User: A methionine at the very tip of the target's chain marks this site, next to a patch of helices and loops. The target is a DUF3253 domain-containing protein from Pseudomonadota, and the binder is a nanobody.

Target: MSSPIQDIILSQLAALPEGKSIDPMNVAKAMQPERWQQILGHVRTNAIELARDGKVVILRHNKPVNPEKFRGVYRIRLRMEGDPTSFEETAGEDQIGGDED

Starting nanobody: DVQLVESGGGLVQPGGSLRLSCAASGFTFDAFVEGWFRQAPGKEREFIGAIIVGVGRTYYAISERGRFTISRDNSKNTLYLQMNSLRPEDTAVYYCAANEFYVPHVDSRGSYDYWGQGTLVTVSS

Co-folded model of the target and the binder:
């Protein structure tokens, strides 16, 4: 059984043109409008899981960041060709840190 | 206080159809998830399906694919289970369940805080 939050993240992304991102607040509000703030942490956890699975990227300042090491405001986008495949792998790979704010 | 009241159970012939209802009351806001479970004699209570109330997205146990449909009438705060092509092995007590808060696994009995009393469905000649 798939995670309801992951399903909604992917559904909102599928409704947008390629390359567009979504606000995690809108995922939470869709799932439970009256109590969306209590869901935001769960959205973050599920977005990270989707990023680990290679399905989305986490964006800060419109750039993919390490899903394991980011803080602050972020957006979620489907993974596209050219996105980093790893943030902490061998020399020569791009690494995008999440601690700049 | 929160109450869930199932209705619509009864005796039905094999191949028949039945619609169960679950009237919910006492929630301050709409529930996050509402679900249907059943328990046949001698078996564990098993998941049938659920709906995420805010978005209307439904989930079904693989074994029930195609015969059962979950819907909700938001104006009546009532959850429905439409059961078609019923078989004797569908004989069970059917329960509705709900949780006010987010849960990661809608198919787990432990994800639901509130339960109805159950309604008996008997499929027999």
């Amino acid at each position: 059984m798939s995670s309801p939050i992951q399903d909604i993240i992917l559904s909102q992304l599928a409704a947008l043109p390629e390359g567009k991102s979504i606000d995690p607040m809108n995922v939470a509000k869709a799932m439970q409008p009256e109590r969306w703030q209590q869901i935001l942490g769960h959205v973050r956890t599920n977005a990270i899981e989707l990023a680990r699975d290679g399905k989305v990227v986490i964006l800060r300042h419109n750039k993919p960041v390490n899903p394991e090491k980011f803080r602050g405001v972020y957006r979620i986008r489907l993974r596209m060709e050219g996105d980093p495949t790893s943030f902490e792998e061998t020399a020569g790979e791009d690494q995008i840190g999440g601690d700049e704010d | 206080d929160v109450q869930l009241v199932e209705s619509g159970g009864g005796l039905v012939q094999p191949g028949g159809s039945l619609r169960l209802s679950c009237a919910a009351s006492g929630f301050t806001f709409d529930a996050f998830v509402e679900g249907w479970f059943r328990q046949a004699p001698g078996k564990e209570r098993e998941f049938i399906g659920a709906i995420i109330v805010g978005v209307g997205r439904t989930y079904y146990a693989i074994s029930e694919r195609g015969r059962f449909t979950i819907s909700r009438d938001n104006s009546k705060n009532t959850l429905y289970l439409q059961m078609n092509s019923l078989r004797p092995e569908d004989t069970a007590v059917y329960y509705c369940a709900a949780n006010e808060f987010y849960v990661p696994h809608v198919d787990s009995r432990g994800s639901y805080d509130y339960w109805g009393q159950g309604t008996l469905v008997t499929v027999s000649s």

How do they meet?

Model: The structures here are modeled, so read every effect on binding as a prediction rather than a measurement. Numbering runs sequentially along each chain. That methionine, target M1, lies against binder F47, Y59, V106 and D107. The binder's CDR1 loop covers target M31, Q32, E34 and R35, CDR2 meets target P4, D7, I8 and A30, and CDR3 reaches target I5, Q32, R35 and H42.

User: So if I introduce V33L+N99T+V103P, does predicted binding go down?

Model: Yes, it is predicted to drop sharply. Binder V33 and N99 have no stable target contact and V103 only grazes target P4, yet the candidate has no reliable bound pose. Disturbed loop shape is a possible cause, though no single mutation can be blamed.

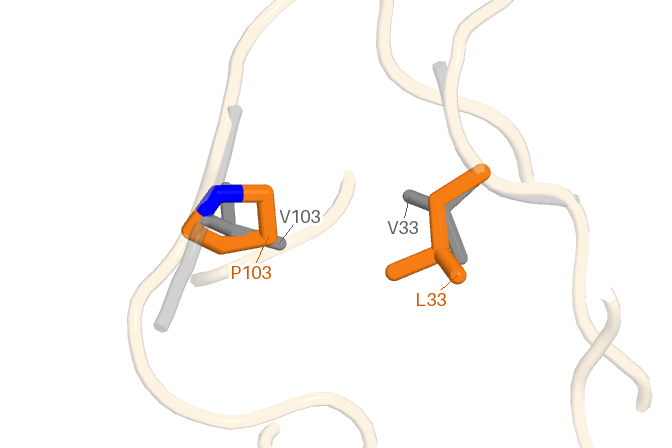
V103P and V33L are overlaid on the earlier pose, with old side chains gray and new ones orange; target residues, blue in close-ups, are too distant to appear. In every panel, a dashed line is a polar contact in that particular model; the text counts only contacts that most of the models share.

User: What is your verdict on F32Y: a help, a hindrance, or neither?

Model: A predicted hindrance. Binder F32 in CDR1 rests against target M31 and Q32, and with tyrosine the placement becomes uncertain. The added hydroxyl may be poorly accommodated beside the methionine.

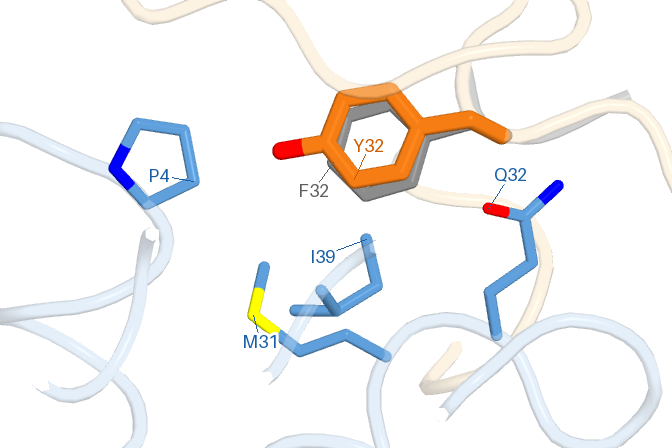
F32Y is shown with target P4, M31, Q32 and I39.

User: Can I order Y102S without worrying about losing binding?

Model: No, expect a large drop. Binder Y102 in CDR3 lays its ring against target I5 and H42. Serine is probably too small to cover that surface, and no convincing complex emerges.

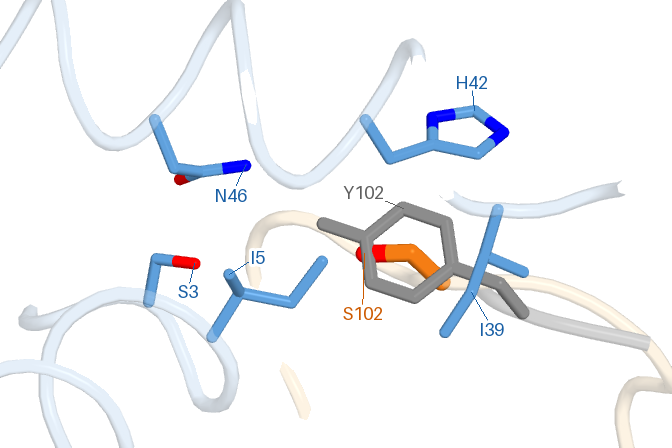
Y102S is shown with target S3, I5, I39, H42 and N46.

User: If I introduce F101D+P104D+H105N, does predicted binding go down?

Model: No, it holds steady in the model. Binder D101 gains a salt bridge to target R35, while position 104 still only brushes the target and 105 makes no lasting contact. Losses elsewhere, including binder F47 against target M1 and binder E100's backbone hydrogen bond to target Q32, may offset the gain. The start remains the best design so far.

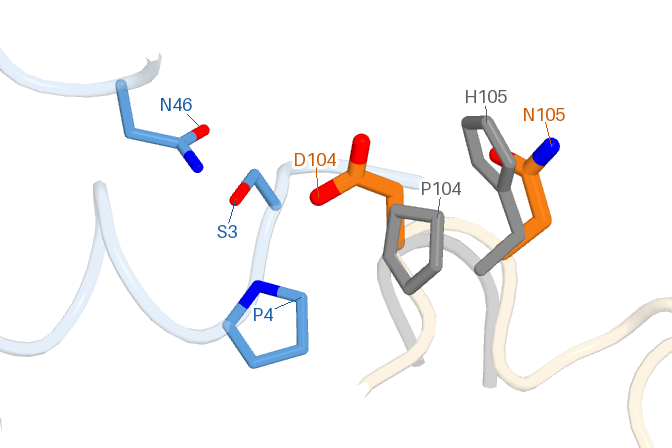
P104D and H105N appear with target S3, P4 and N46.

User: Is F101G a help, a hindrance, or neither?

Model: A predicted help, and it is carried forward. Binder F101 only skims target Q32, R35 and Q38, and glycine just skims that arginine. Binder D30 gains a backbone hydrogen bond to target E34, while binder E100 loses its salt bridge to target R35. Shedding a bulky, little-used ring may let CDR3 settle more comfortably.

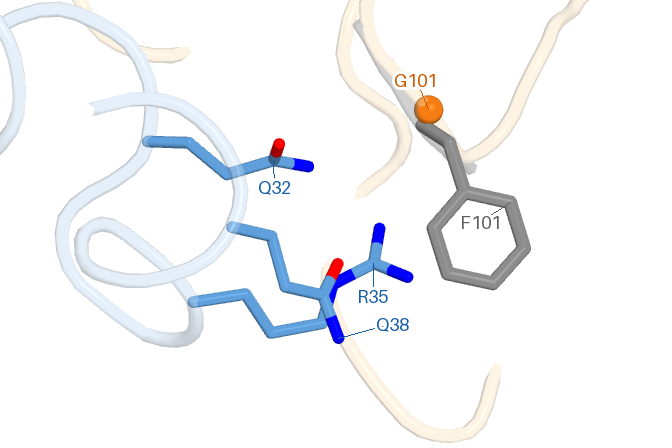
F101G is shown with target Q32, R35 and Q38.

User: Can I order Y59V on top of that without losing binding?

Model: No, predicted binding falls steeply. Binder Y59 in CDR2 presses against target M1 and D7 and hydrogen-bonds to the aspartate. Valine has neither the reach nor the hydroxyl, which probably explains why the candidate finds no dependable pose.

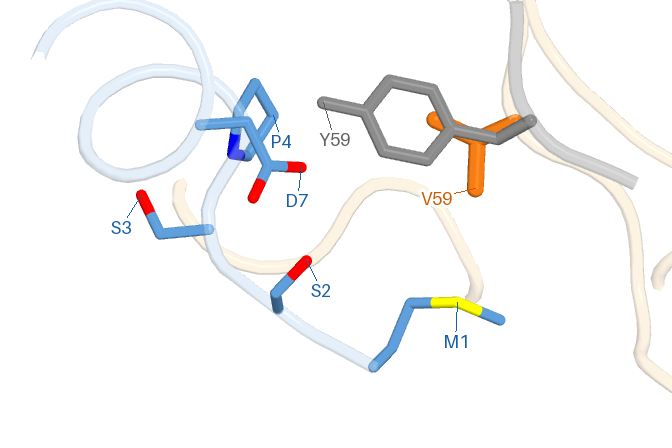
Y59V appears with target M1, S2, S3, P4 and D7.

User: If I introduce V55I, does predicted binding go down?

Model: Yes, it drops in the model. Either side chain sits against target I8 and A30. Binder Y102 gains contact with target P4, but binder D30 loses its bond to target E34. The extra carbon may shift an already snug fit.

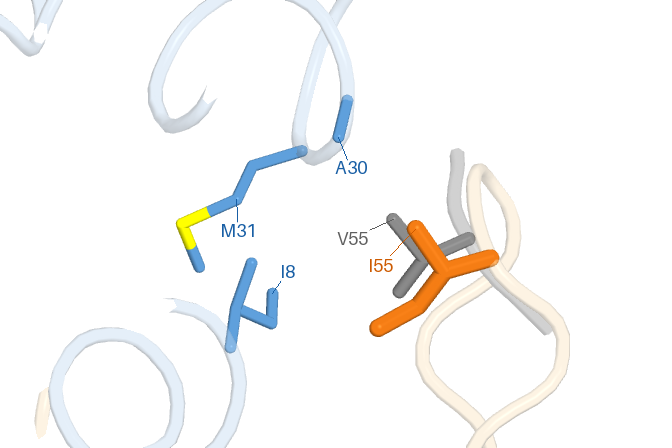
V55I is shown with target I8, A30 and M31.

User: Could you give me your verdict on D30E?

Model: Neither help nor hindrance, by prediction, so it is not kept. Binder D30 makes a backbone hydrogen bond to target E34 but also sits near its negative charge. Glutamate only grazes target Q32, P33 and E34, so losing the bond and easing the repulsion may cancel out.

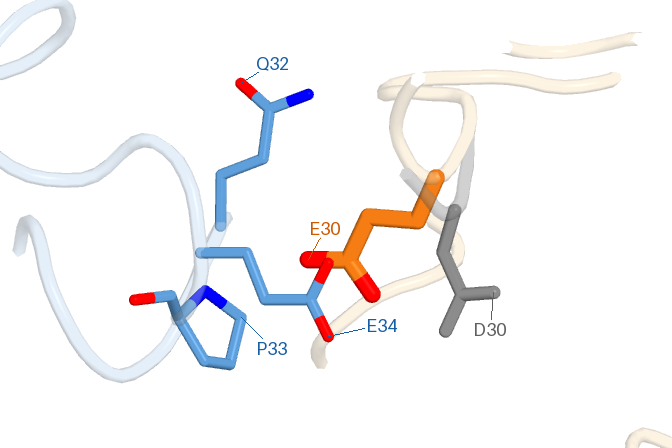
D30E appears with target Q32, P33 and E34.

User: Can I order A31P without worrying about losing binding?

Model: Yes, binding is expected to improve, and A31P joins F101G in the best design so far. Both alanine and proline merely brush target Q32, and binder D30's bond to target E34 disappears, so contacts don't explain the gain. Proline may stiffen CDR1 in a useful shape.

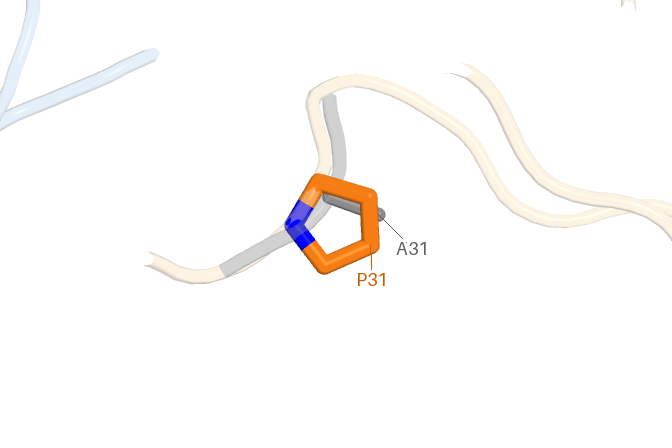
A31P is shown with no target residue near enough to draw.

User: If I introduce F32Y on this background, does predicted binding go down?

Model: Yes, the predicted drop is large. Tyrosine keeps phenylalanine's contacts with target M31, Q32 and I39, and binder D30 gains a backbone hydrogen bond to target Q32. However, binder F29 leaves target E34 and R35, and binder V55 leaves target M31. Making room for the hydroxyl may displace its neighbors.

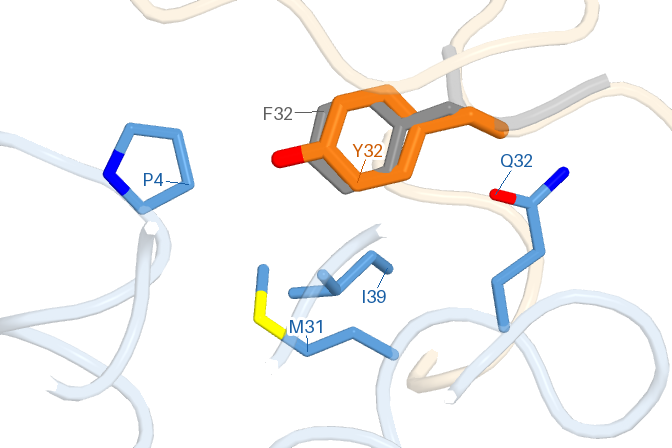
F32Y appears with target P4, M31, Q32 and I39.

User: Is V103P alone a help, a hindrance, or neither?

Model: A severe hindrance, as modeled. Binder V103 hardly meets target P4, yet proline leaves the complex without a trustworthy pose. Proline restricts the backbone and removes its amide hydrogen, which CDR3 may not tolerate here.

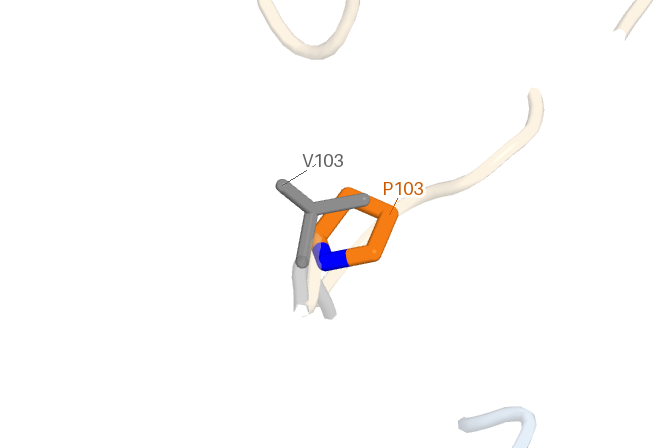
V103P is shown with no target residue in drawing range.

User: Can I order R57H without losing binding?

Model: Yes, predicted binding holds steady, though the mutation is not kept. Binder R57 in CDR2 forms a salt bridge with target D7, whereas histidine leans on target I8. Binder Y102 also loses a hydrogen bond to target S3. The bridge appears replaceable.

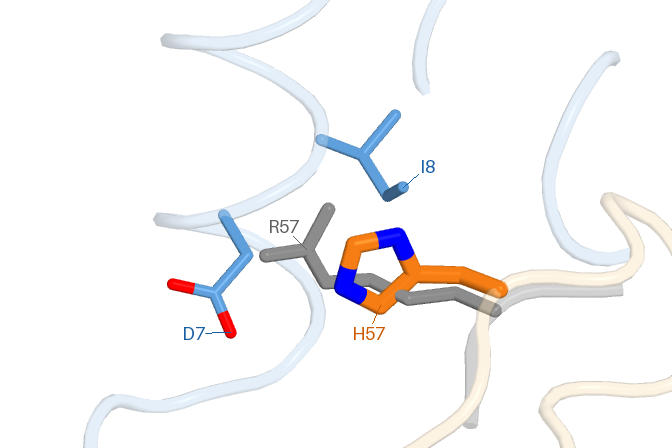
R57H appears with target D7 and I8.

User: So if I introduce D30P+R57T+P104E, does predicted binding go down?

Model: No, it is predicted to go up, making this the best design so far. Binder position 30 goes from grazing target Q32 to a backbone hydrogen bond with it. Binder T57 gives up the bridge to target D7 and just brushes target I8. Where binder P104 skimmed target S3 and P4, glutamate hydrogen-bonds to target S3 and N46, despite the like charge of target E49 nearby.

Binder F29 loses contact with target R35, and binder Y102 its bond to target S3. The new bonds plausibly outweigh these losses, but the credit belongs to the set.

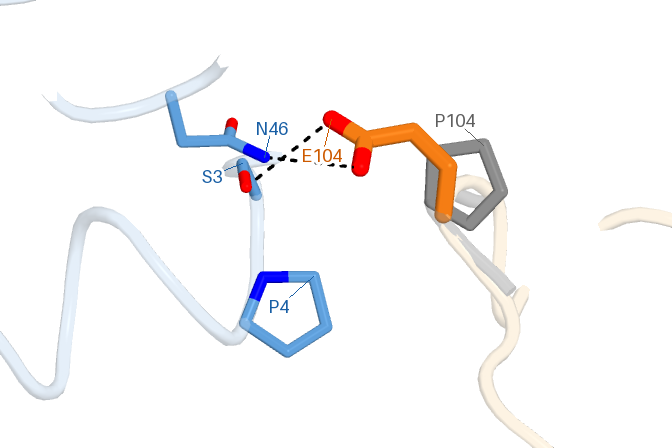
P104E is shown with target S3, P4 and N46.

User: What is your verdict on F29L+E100D+D107S?

Model: A major predicted hindrance. Binder L29 still meets target E34, binder D100 keeps its links to target Q32 and R35, and both add backbone hydrogen bonds to that arginine. But binder position 107 lets go of target M1, and binder P30 and E104 lose their hydrogen bonds. Gains on one side may come at the expense of the wider fit.

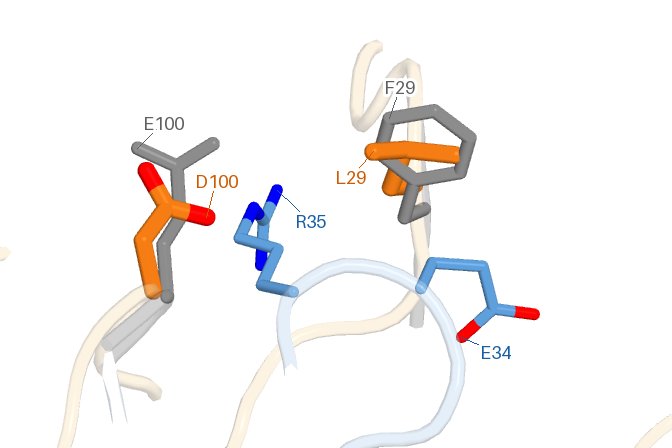
E100D and F29L appear with target E34 and R35.

User: Can I order P30N+T57A+D107I without worrying about binding?

Model: No, expect a steep loss. Binder N30 preserves the backbone bond to target Q32, but A57 and I107 in the binder have no stable target contact. Target M1 loses binder F47 and V106 as well as position 107, and target S3 loses its bond to binder E104. Uncovering the methionine may be the main cost.

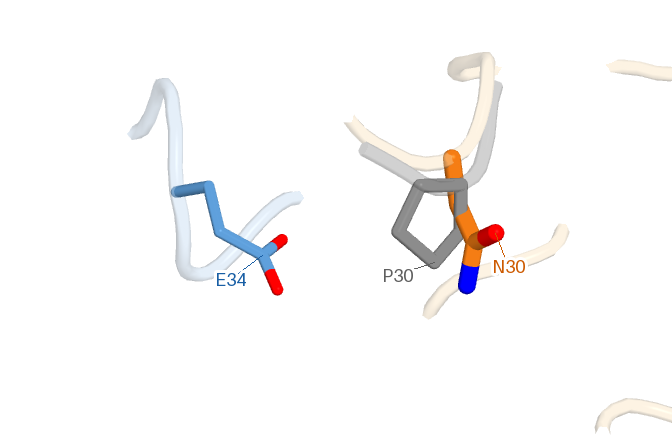
P30N is shown with target E34.

User: If I introduce F32H+Y102N+E104F, does predicted binding go down?

Model: Yes, it plunges in the model, with no credible pose. Binder F32, against target M31, Q32 and I39, and binder Y102, against target I5 and H42, both become smaller and more polar. Binder F104 cannot supply glutamate's hydrogen bonds to target S3 and N46. Any of these could contribute.

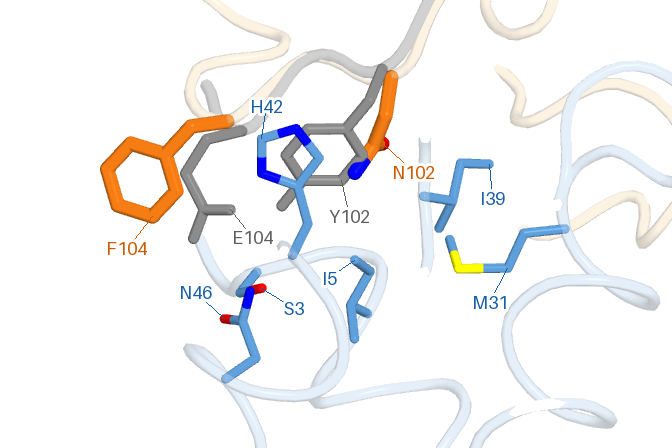
E104F and Y102N are overlaid on the earlier pose with target S3, I5, M31, I39, H42 and N46.

User: Is D107E a help, a hindrance, or neither?

Model: Neither, really, in the prediction, so binder D107 stays. Glutamate keeps the charge and the contact with target M1. Binder E104's bond to target N46 and binder V106's contact with target M1 disappear at little apparent cost.

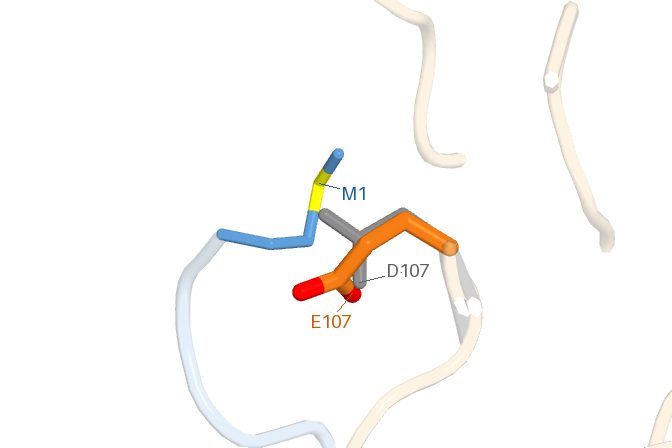
D107E appears with target M1.

User: Can I order G54S+V103P+E104D without losing binding?

Model: No, a large loss is predicted, and the binder's placement is uncertain. Binder G54 lies at the edge of target A30 and M31, where serine might crowd, and binder D104 has less reach toward target S3 and N46. V103P was very damaging alone and could be sufficient here.

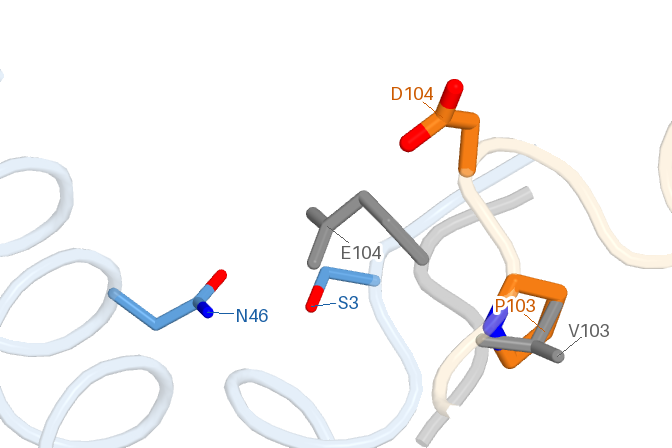
E104D and V103P are shown with target S3 and N46.

User: If I introduce F29Y, does predicted binding go down?

Model: No, it holds steady in the model, and binder F29 stays. Either ring rests on target E34, suggesting room for a hydroxyl. Binder P30 gains contact with target E34, while binder E100 loses its salt bridge to target R35.

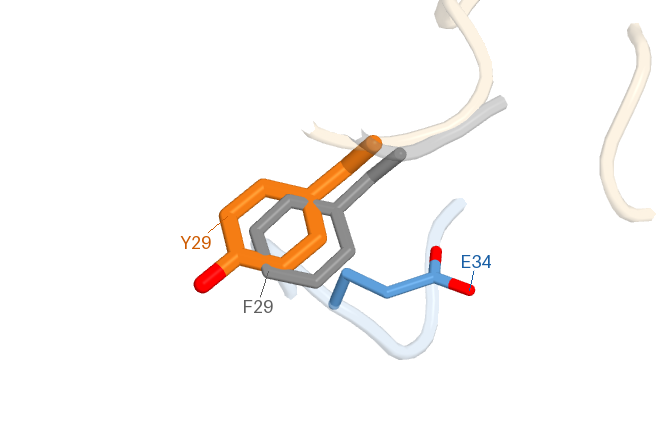
F29Y appears with target E34.

User: Which candidate is best overall?

Model: The one carrying D30P+A31P+R57T+F101G+P104E. Its predicted binding is far better than the start's, and its interface is modeled with confidence.

Its sequence: DVQLVESGGGLVQPGGSLRLSCAASGFTFPPFVEGWFRQAPGKEREFIGAIIVGVGTTYYAISERGRFTISRDNSKNTLYLQMNSLRPEDTAVYYCAANEGYVEHVDSRGSYDYWGQGTLVTVSS

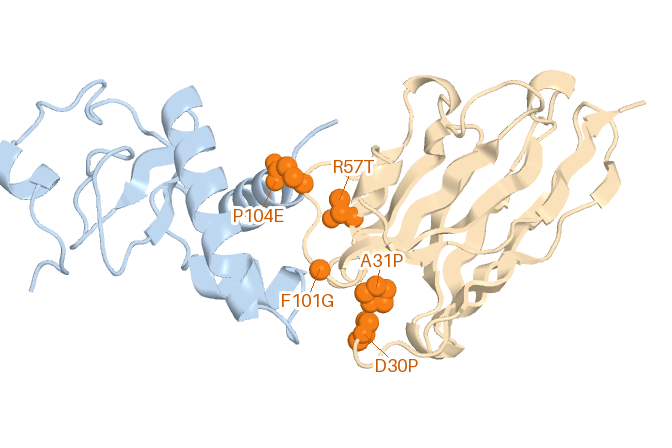
The whole final complex shows the target in pale blue, the binder in pale orange and the changed side chains as orange spheres.

User: What does this target want from a binder?

Model: The predictions favor an aromatic core on the binder: phenylalanine at 32 against target M31, Q32 and I39, tyrosine at 59 against target M1, P4 and D7, and tyrosine at 102 against target I5 and H42. Beside these, binder I52 covers target P4, and valine at binder 55 suits target I8 and A30 better than isoleucine. Binder F47, V106 and an acidic residue at 107 surround target M1.

Around that core, the favored binder has prolines at 30 and 31, glycine at 101, glutamate at 100 facing target Q32 and R35, and glutamate at 104 reaching target S3 and N46, although P30 and E104 are supported only as part of a set. Binder position 29 accepts phenylalanine or tyrosine, and 57 needs no salt bridge.

The predictions argue against tyrosine at binder 32, small replacements at 59 or 102, proline at 103, and combinations that pull the binder away from target M1.